Scientist: The target is an SH3b domain-containing protein from Alphaproteobacteria, possibly just one domain of it: MTRSHLATALRMAALCTLGAAAPAAAQPLDVPFDTYCPPDAQAACFGAATVMGLDPNGDGFLAVRTGPGTQYPMIARIHNGDRVGTYGGVGGWYAISFGPGDRLGWAHGNWLGNHIP

The starting design is an 89-residue minibinder: MKTLIIDLKKLSPEQLKDLEDFLGELGIQNGVDPSLFTFGDDAEDFTVKIGKMKFIYDKKKGELKVEYDPSDANSQFRIDNIRRILENN

In silico complex, binder last:
Amino acid sequence: MTRSHLATALRMAALCTLGAAAPAAAQPLDVPFDTYCPPDAQAACFGAATVMGLDPNGDGFLAVRTGPGTQYPMIARIHNGDRVGTYGGVGGWYAISFGPGDRLGWAHGNWLGNHIP
Amino acid sequence: MKTLIIDLKKLSPEQLKDLEDFLGELGIQNGVDPSLFTFGDDAEDFTVKIGKMKFIYDKKKGELKVEYDPSDANSQFRIDNIRRILENN
């Protein structure tokens, strides 16, 4: 029972990081935001909202952008009734999570309502 | 039919940016070039329709007029948000 795998296993695990060619995480935002919630938070760290107020006779979408402004590229479209997580804001823009994969982005708060909390 | 008159010269820089951001996003949603709603030195007079609303910019006066039907729920929703920008920033 003399098989010590401590040093070899650790070095092989470290070398396996060279073979970890998993795709990078989701495309980085131009303006990132923190999704960390401290374990001692006195209130809920993050909220939720619903996309609302889009004109069904227009294109009927709310742009999700890489930053809080119209100068930032659109990366997705969300629609009336879609639920989003909210992570605070800059001006009239909210940092949000959206979609089945909880992608991150920025959307204009005019079309976000039913905020929780 | 009602008209909201916005004196752009009286807005703080933050209020003006918030208004431009809102109108730019509204423009994209309706096939209107959002650069139309950048009210800087290179801006030009315009009249544009978005849904049942008409937006009229007078550069000389520094005024944006918004004509709308208050019985139209989409128009009233947009007006309420414009008023929030004008009052709360």

Where do they meet?

Colleague: These binders have not been made or tested, so every structure and binding effect here is a prediction. The target offers Arg65, Trp93 and His108 on strands, with Asp55, Asp59, Phe61, Thr70, Asn110 and Trp111 in loops. The binder's first helix lies across this surface, and its second reaches the target's Asp55 and Asn110.

Scientist: What happens with methionine in place of Leu26, in the binder's first helix?

Colleague: It gives a predicted gain and becomes the working design. Both side chains rest against the target's Trp111, though flexible methionine may fit the ring more comfortably. Elsewhere, the binder's Gln29 picks up the target's Leu54, while the binder's Asn74 loses a hydrogen bond to the target's Asp55.

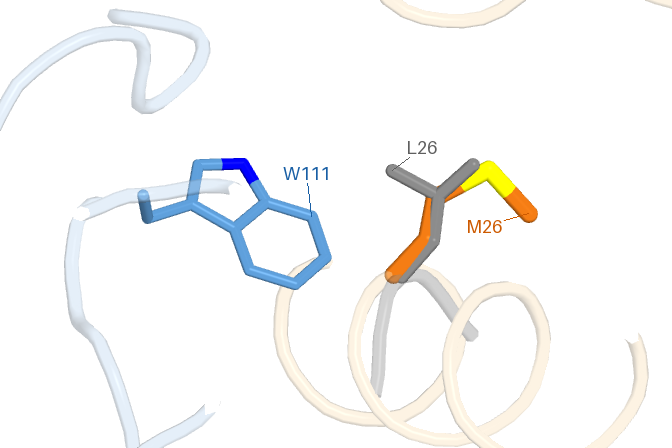
Methionine in place of Leu26 beside Trp111, with the old side chain gray, the new one orange and target residues blue. In every panel, a dashed line is a polar contact in that particular model; the description keeps to bonds found in a majority of the models.

Scientist: And threonine in place of Asp18, earlier in that helix?

Colleague: That variant scores far below the working design and is dropped. Aspartate only grazes the target's Gly92, yet with threonine the model cannot place the binder reliably. So faint a contact doesn't explain the loss.

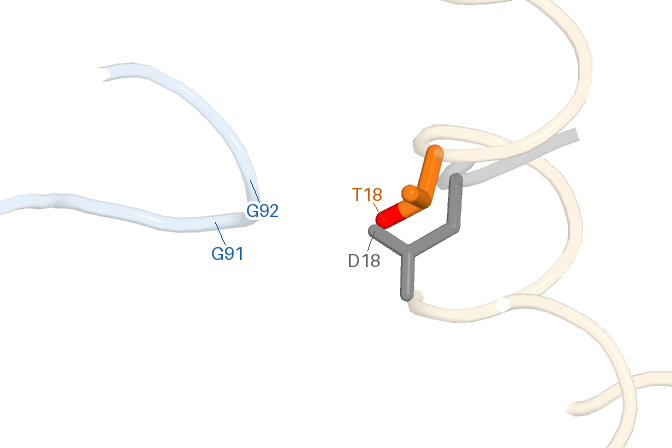
Threonine in place of Asp18, near the target's Gly91 and Gly92.

Scientist: What about glutamate in place of Ile28, also in the first helix?

Colleague: Predicted binding is stronger, and this mutation joins the working design. Isoleucine leans on the target's Phe61. Glutamate keeps that contact, reaches the target's Met74 and forms a salt bridge with its Arg65. The side chain's carbons probably supply the packing while its tip pairs with the positive charge. The binder's Pro34 also meets the target's Thr70 now.

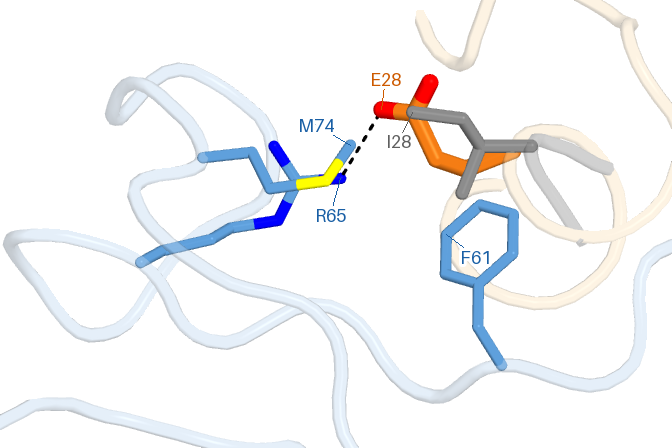
Glutamate in place of Ile28, with the target's Phe61, Arg65 and Met74.

Scientist: Next door, how does isoleucine in place of Gln29 fare?

Colleague: It brings a large predicted loss, so glutamine stays. Gln29 sits against the target's Leu54 and Trp111, and its backbone hydrogen-bonds to the backbone of the target's Asp59. With isoleucine, no dependable binding arrangement emerges. A side chain swap needn't break a backbone bond, but it may shift the helix out of reach.

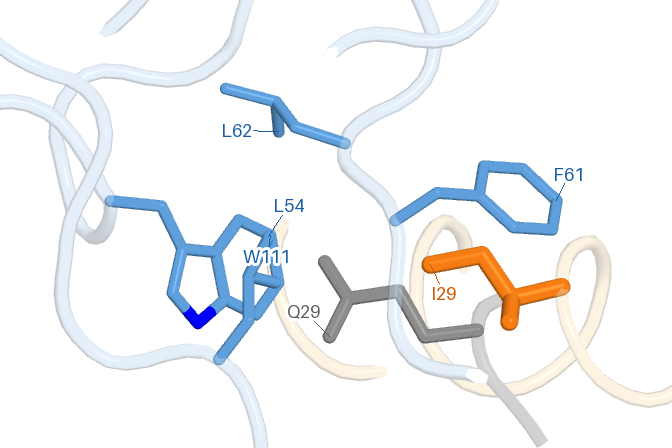
Isoleucine in place of Gln29, with the target's Leu54, Phe61, Leu62 and Trp111.

Scientist: In the loop after that helix, what does glutamate in place of Pro34 do?

Colleague: It ranks lower and isn't kept. Either residue touches the target's Thr70, so the contacts don't account for the difference. Proline's rigidity may help shape the loop.

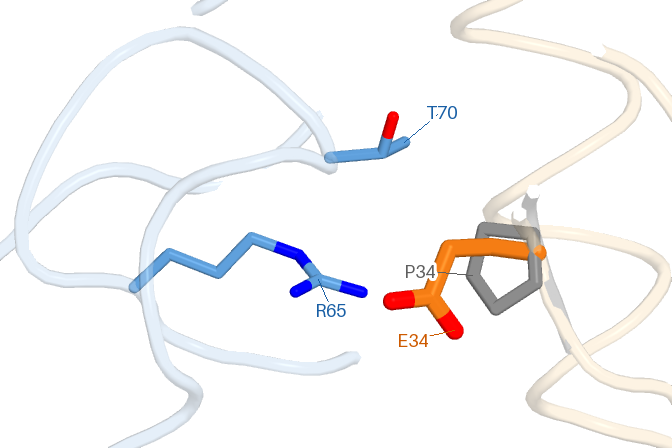
Glutamate in place of Pro34, near the target's Arg65 and Thr70.

Scientist: Back on the first helix, what about alanine in place of Glu25?

Colleague: Predicted binding is much weaker, and glutamate remains. Glu25 forms a salt bridge with the target's Arg65 while nestling among its Thr70, Trp93, His108 and Trp111. Alanine retains only the Trp111 contact, presumably leaving the pocket underfilled as well as losing the charge pair.

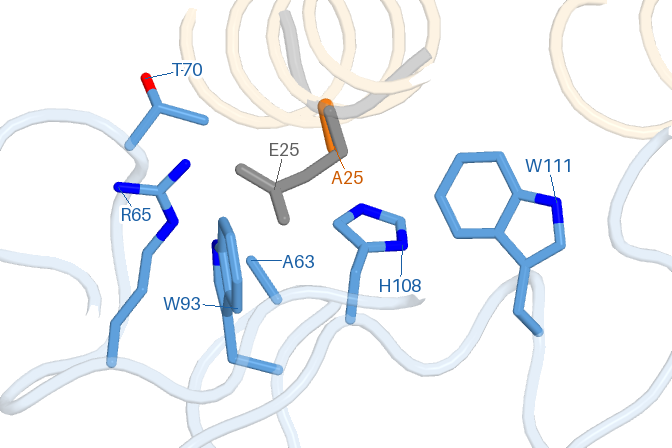
Alanine in place of Glu25, with the target's Arg65, Thr70, Trp93, His108 and Trp111.

Scientist: And lysine in place of the binder's Met26?

Colleague: This variant is far less likely to bind, by the model, so methionine stays. Lysine still touches the target's Trp111, but the binder's Glu28, Gln29 and Asn74 lose their packing against the target's Met74, Leu54 and Asp55, respectively. A charge where leucine and methionine offer a nonpolar surface may unsettle the wider interface.

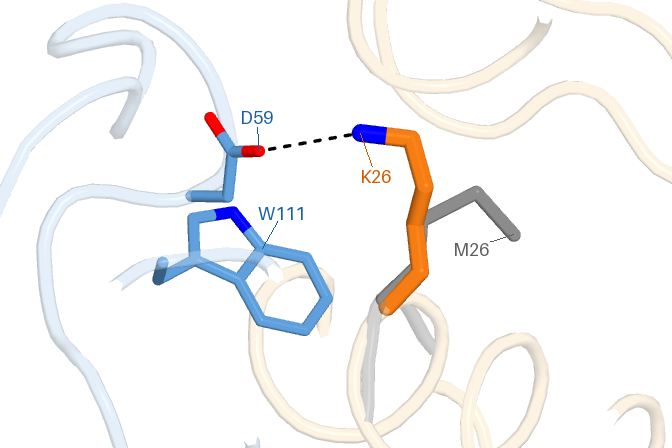
Lysine in place of Met26, near the target's Asp59 and Trp111.

Scientist: One helical turn earlier, how does tryptophan in place of Phe22 compare?

Colleague: It ranks far lower and is set aside. Like phenylalanine, it lies against the target's Asn110 and Trp111, and it even adds a hydrogen bond to Asn110. The larger ring may fit poorly, though the contacts alone don't show why. An extra hydrogen bond is no guarantee of a better design.

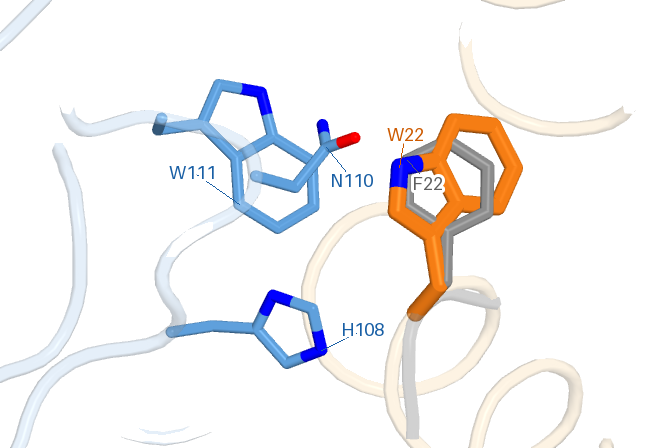
Tryptophan in place of Phe22, with the target's His108, Asn110 and Trp111.

Scientist: What about methionine in place of the binder's Gln29?

Colleague: The predicted loss is large, and the working design stands. Glutamine's seat by the target's Leu54 and Trp111 gives way to an uncertain placement of the binder. Methionine is unbranched and similar in size, which suggests that the polar amide matters as well as shape.

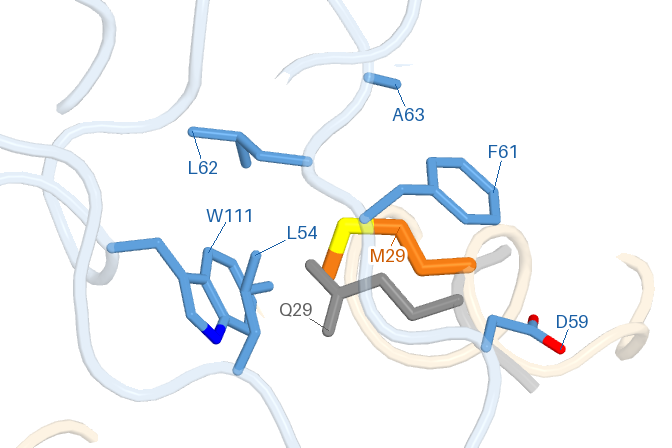
Methionine in place of Gln29, with the target's Leu54, Asp59, Phe61 and Trp111.

Scientist: And glutamine in place of the binder's Glu25?

Colleague: It scores far below the working design, so it goes no further. Glutamine nearly matches glutamate's shape but cannot form the salt bridge with the target's Arg65, and the model finds no convincing complex. That points to the negative charge as important.

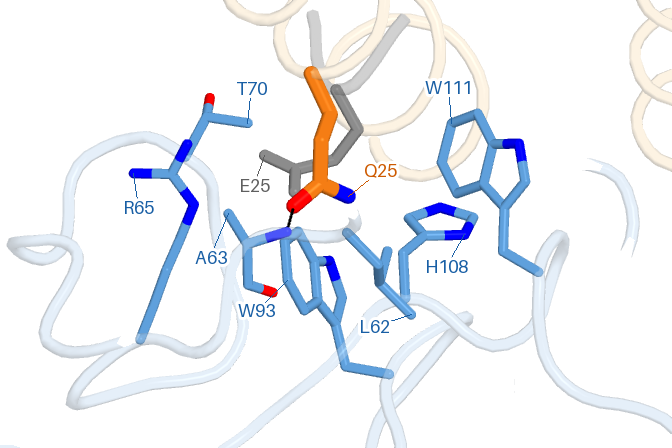
Glutamine in place of Glu25, with the target's Arg65, Trp93, His108 and Trp111.

Scientist: On the binder's second helix, what does leucine in place of Phe77 do?

Colleague: The variant ranks higher and becomes the working design. Phenylalanine touches the target's Gly53 and Asn110, whereas leucine makes no lasting contact with the target. The contacts don't explain the gain, though a smaller side chain might let the rest of the binder settle better.

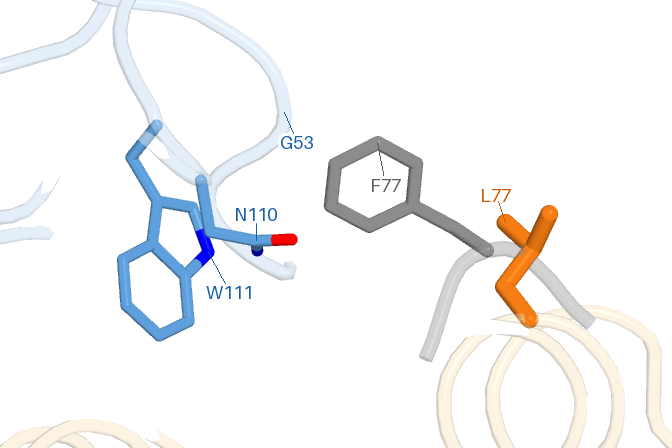
Leucine in place of Phe77, near the target's Gly53, Asn110 and Trp111.

Scientist: A turn further along, what about leucine in place of Asn81?

Colleague: Predicted binding is weaker, so asparagine is retained. Both only brush the target's Asn110, leaving the cause unclear. A polar side chain may simply suit this edge of the interface better.

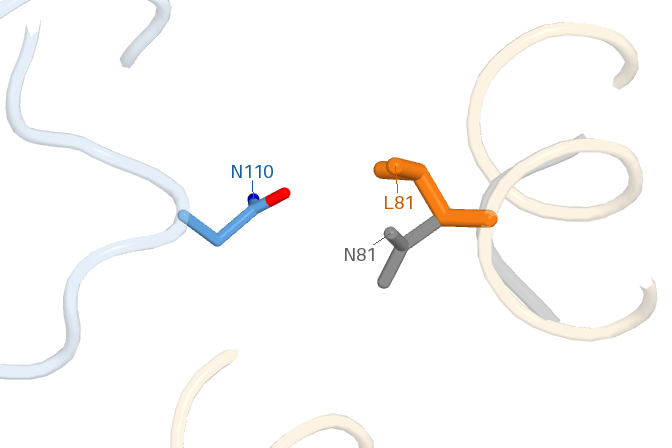
Leucine in place of Asn81, beside the target's Asn110.

Scientist: How does tyrosine in place of the binder's Gln29 fare?

Colleague: It scores far below the working design and is discarded. The model no longer settles on how the proteins meet. Tyrosine has a polar tip, but its rigid ring probably cannot mimic glutamine's fit against the target's Leu54 and Trp111.

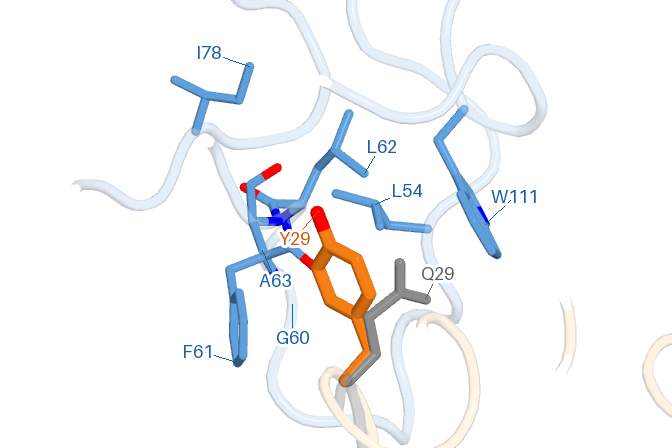
Tyrosine in place of Gln29, laid onto the earlier design's pose, with the target's Leu54, Phe61 and Trp111.

Scientist: And aspartate in place of the binder's Glu25?

Colleague: That is a large predicted loss, and glutamate stays. Aspartate keeps the charge but is one carbon shorter, and it yields no trustworthy complex. Taken with alanine and glutamine, this suggests the position needs both charge and reach to engage the target's Arg65.

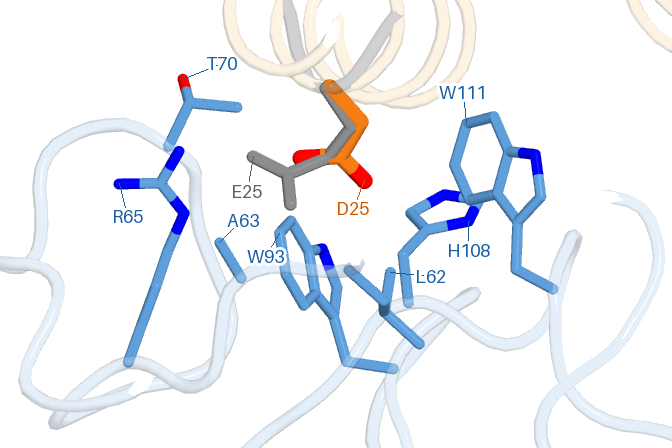
Aspartate in place of Glu25, laid onto the earlier design's pose, with the target's Arg65, Trp93, His108 and Trp111.

Scientist: What about phenylalanine in place of the binder's Gln29?

Colleague: By the model it is much less likely to bind, so the working design is unchanged. Again the binder's position is unresolved. Branched, flexible and aromatic replacements all fare poorly, so the spot beside the target's Leu54 and Trp111 seems to prefer a slender, polar side chain.

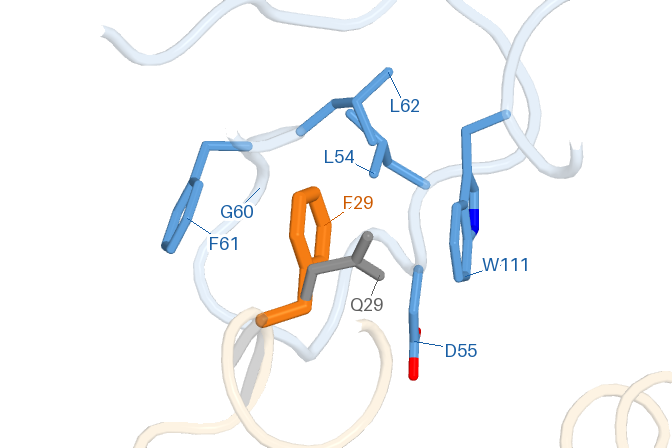
Phenylalanine in place of Gln29, laid onto the earlier design's pose, with the target's Leu54, Phe61 and Trp111.

Scientist: And leucine in place of Asp21, in the binder's first helix?

Colleague: It ranks far lower and is not carried forward. Aspartate both touches the target's Trp93 and hydrogen-bonds to it. Leucine's side chain cannot accept that bond, which may be why the model finds no reliable way to seat the binder.

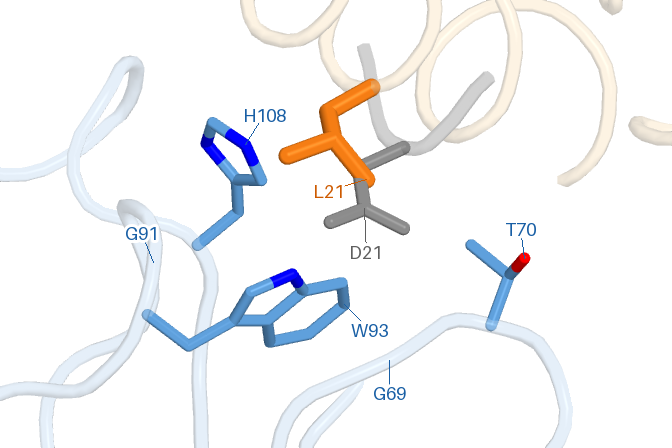
Leucine in place of Asp21, with the target's Thr70, Trp93 and His108.

Scientist: Which design comes out best overall?

Colleague: The one with methionine in place of Leu26, glutamate in place of Ile28 and leucine in place of Phe77. It ranks far higher than the start, with a confidently predicted interface.

Its sequence is: MKTLIIDLKKLSPEQLKDLEDFLGEMGEQNGVDPSLFTFGDDAEDFTVKIGKMKFIYDKKKGELKVEYDPSDANSQLRIDNIRRILENN

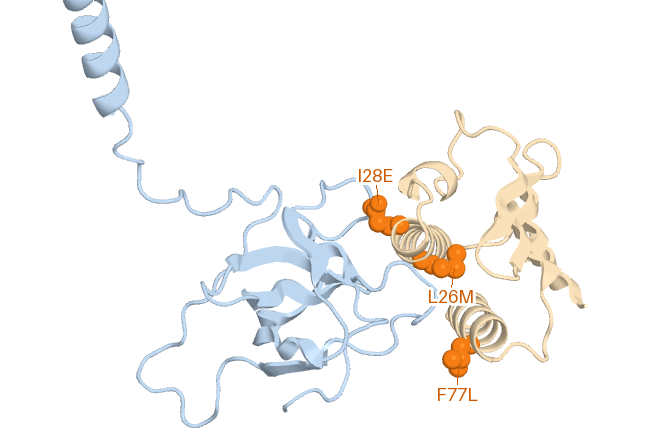
The final complex, with the target pale blue, the binder pale orange and side chains that differ from the start as orange spheres.

Scientist: So what does this target want from a binder?

Colleague: The predictions favor an interface carried by the first helix. Glu25 and Glu28 supply long, acidic side chains for the target's Arg65. Asp21 provides a hydrogen-bond acceptor for the target's Trp93. Phe22 and Gln29 lie against the target's Trp111, and Gln29 also bonds backbone to backbone with the target's Asp59. On the second helix, Asn74 and Arg78 engage the target's Asp55, though neither is varied here.

Elsewhere in the binder, the model prefers nonpolar methionine at 26 and leucine over phenylalanine at 77, and it favors keeping Asp18, Pro34 and Asn81. It argues against shortening or neutralizing Glu25, enlarging Phe22, placing lysine at 26, or trading Asp21 or Gln29 for hydrophobic or aromatic bulk of the kinds tried.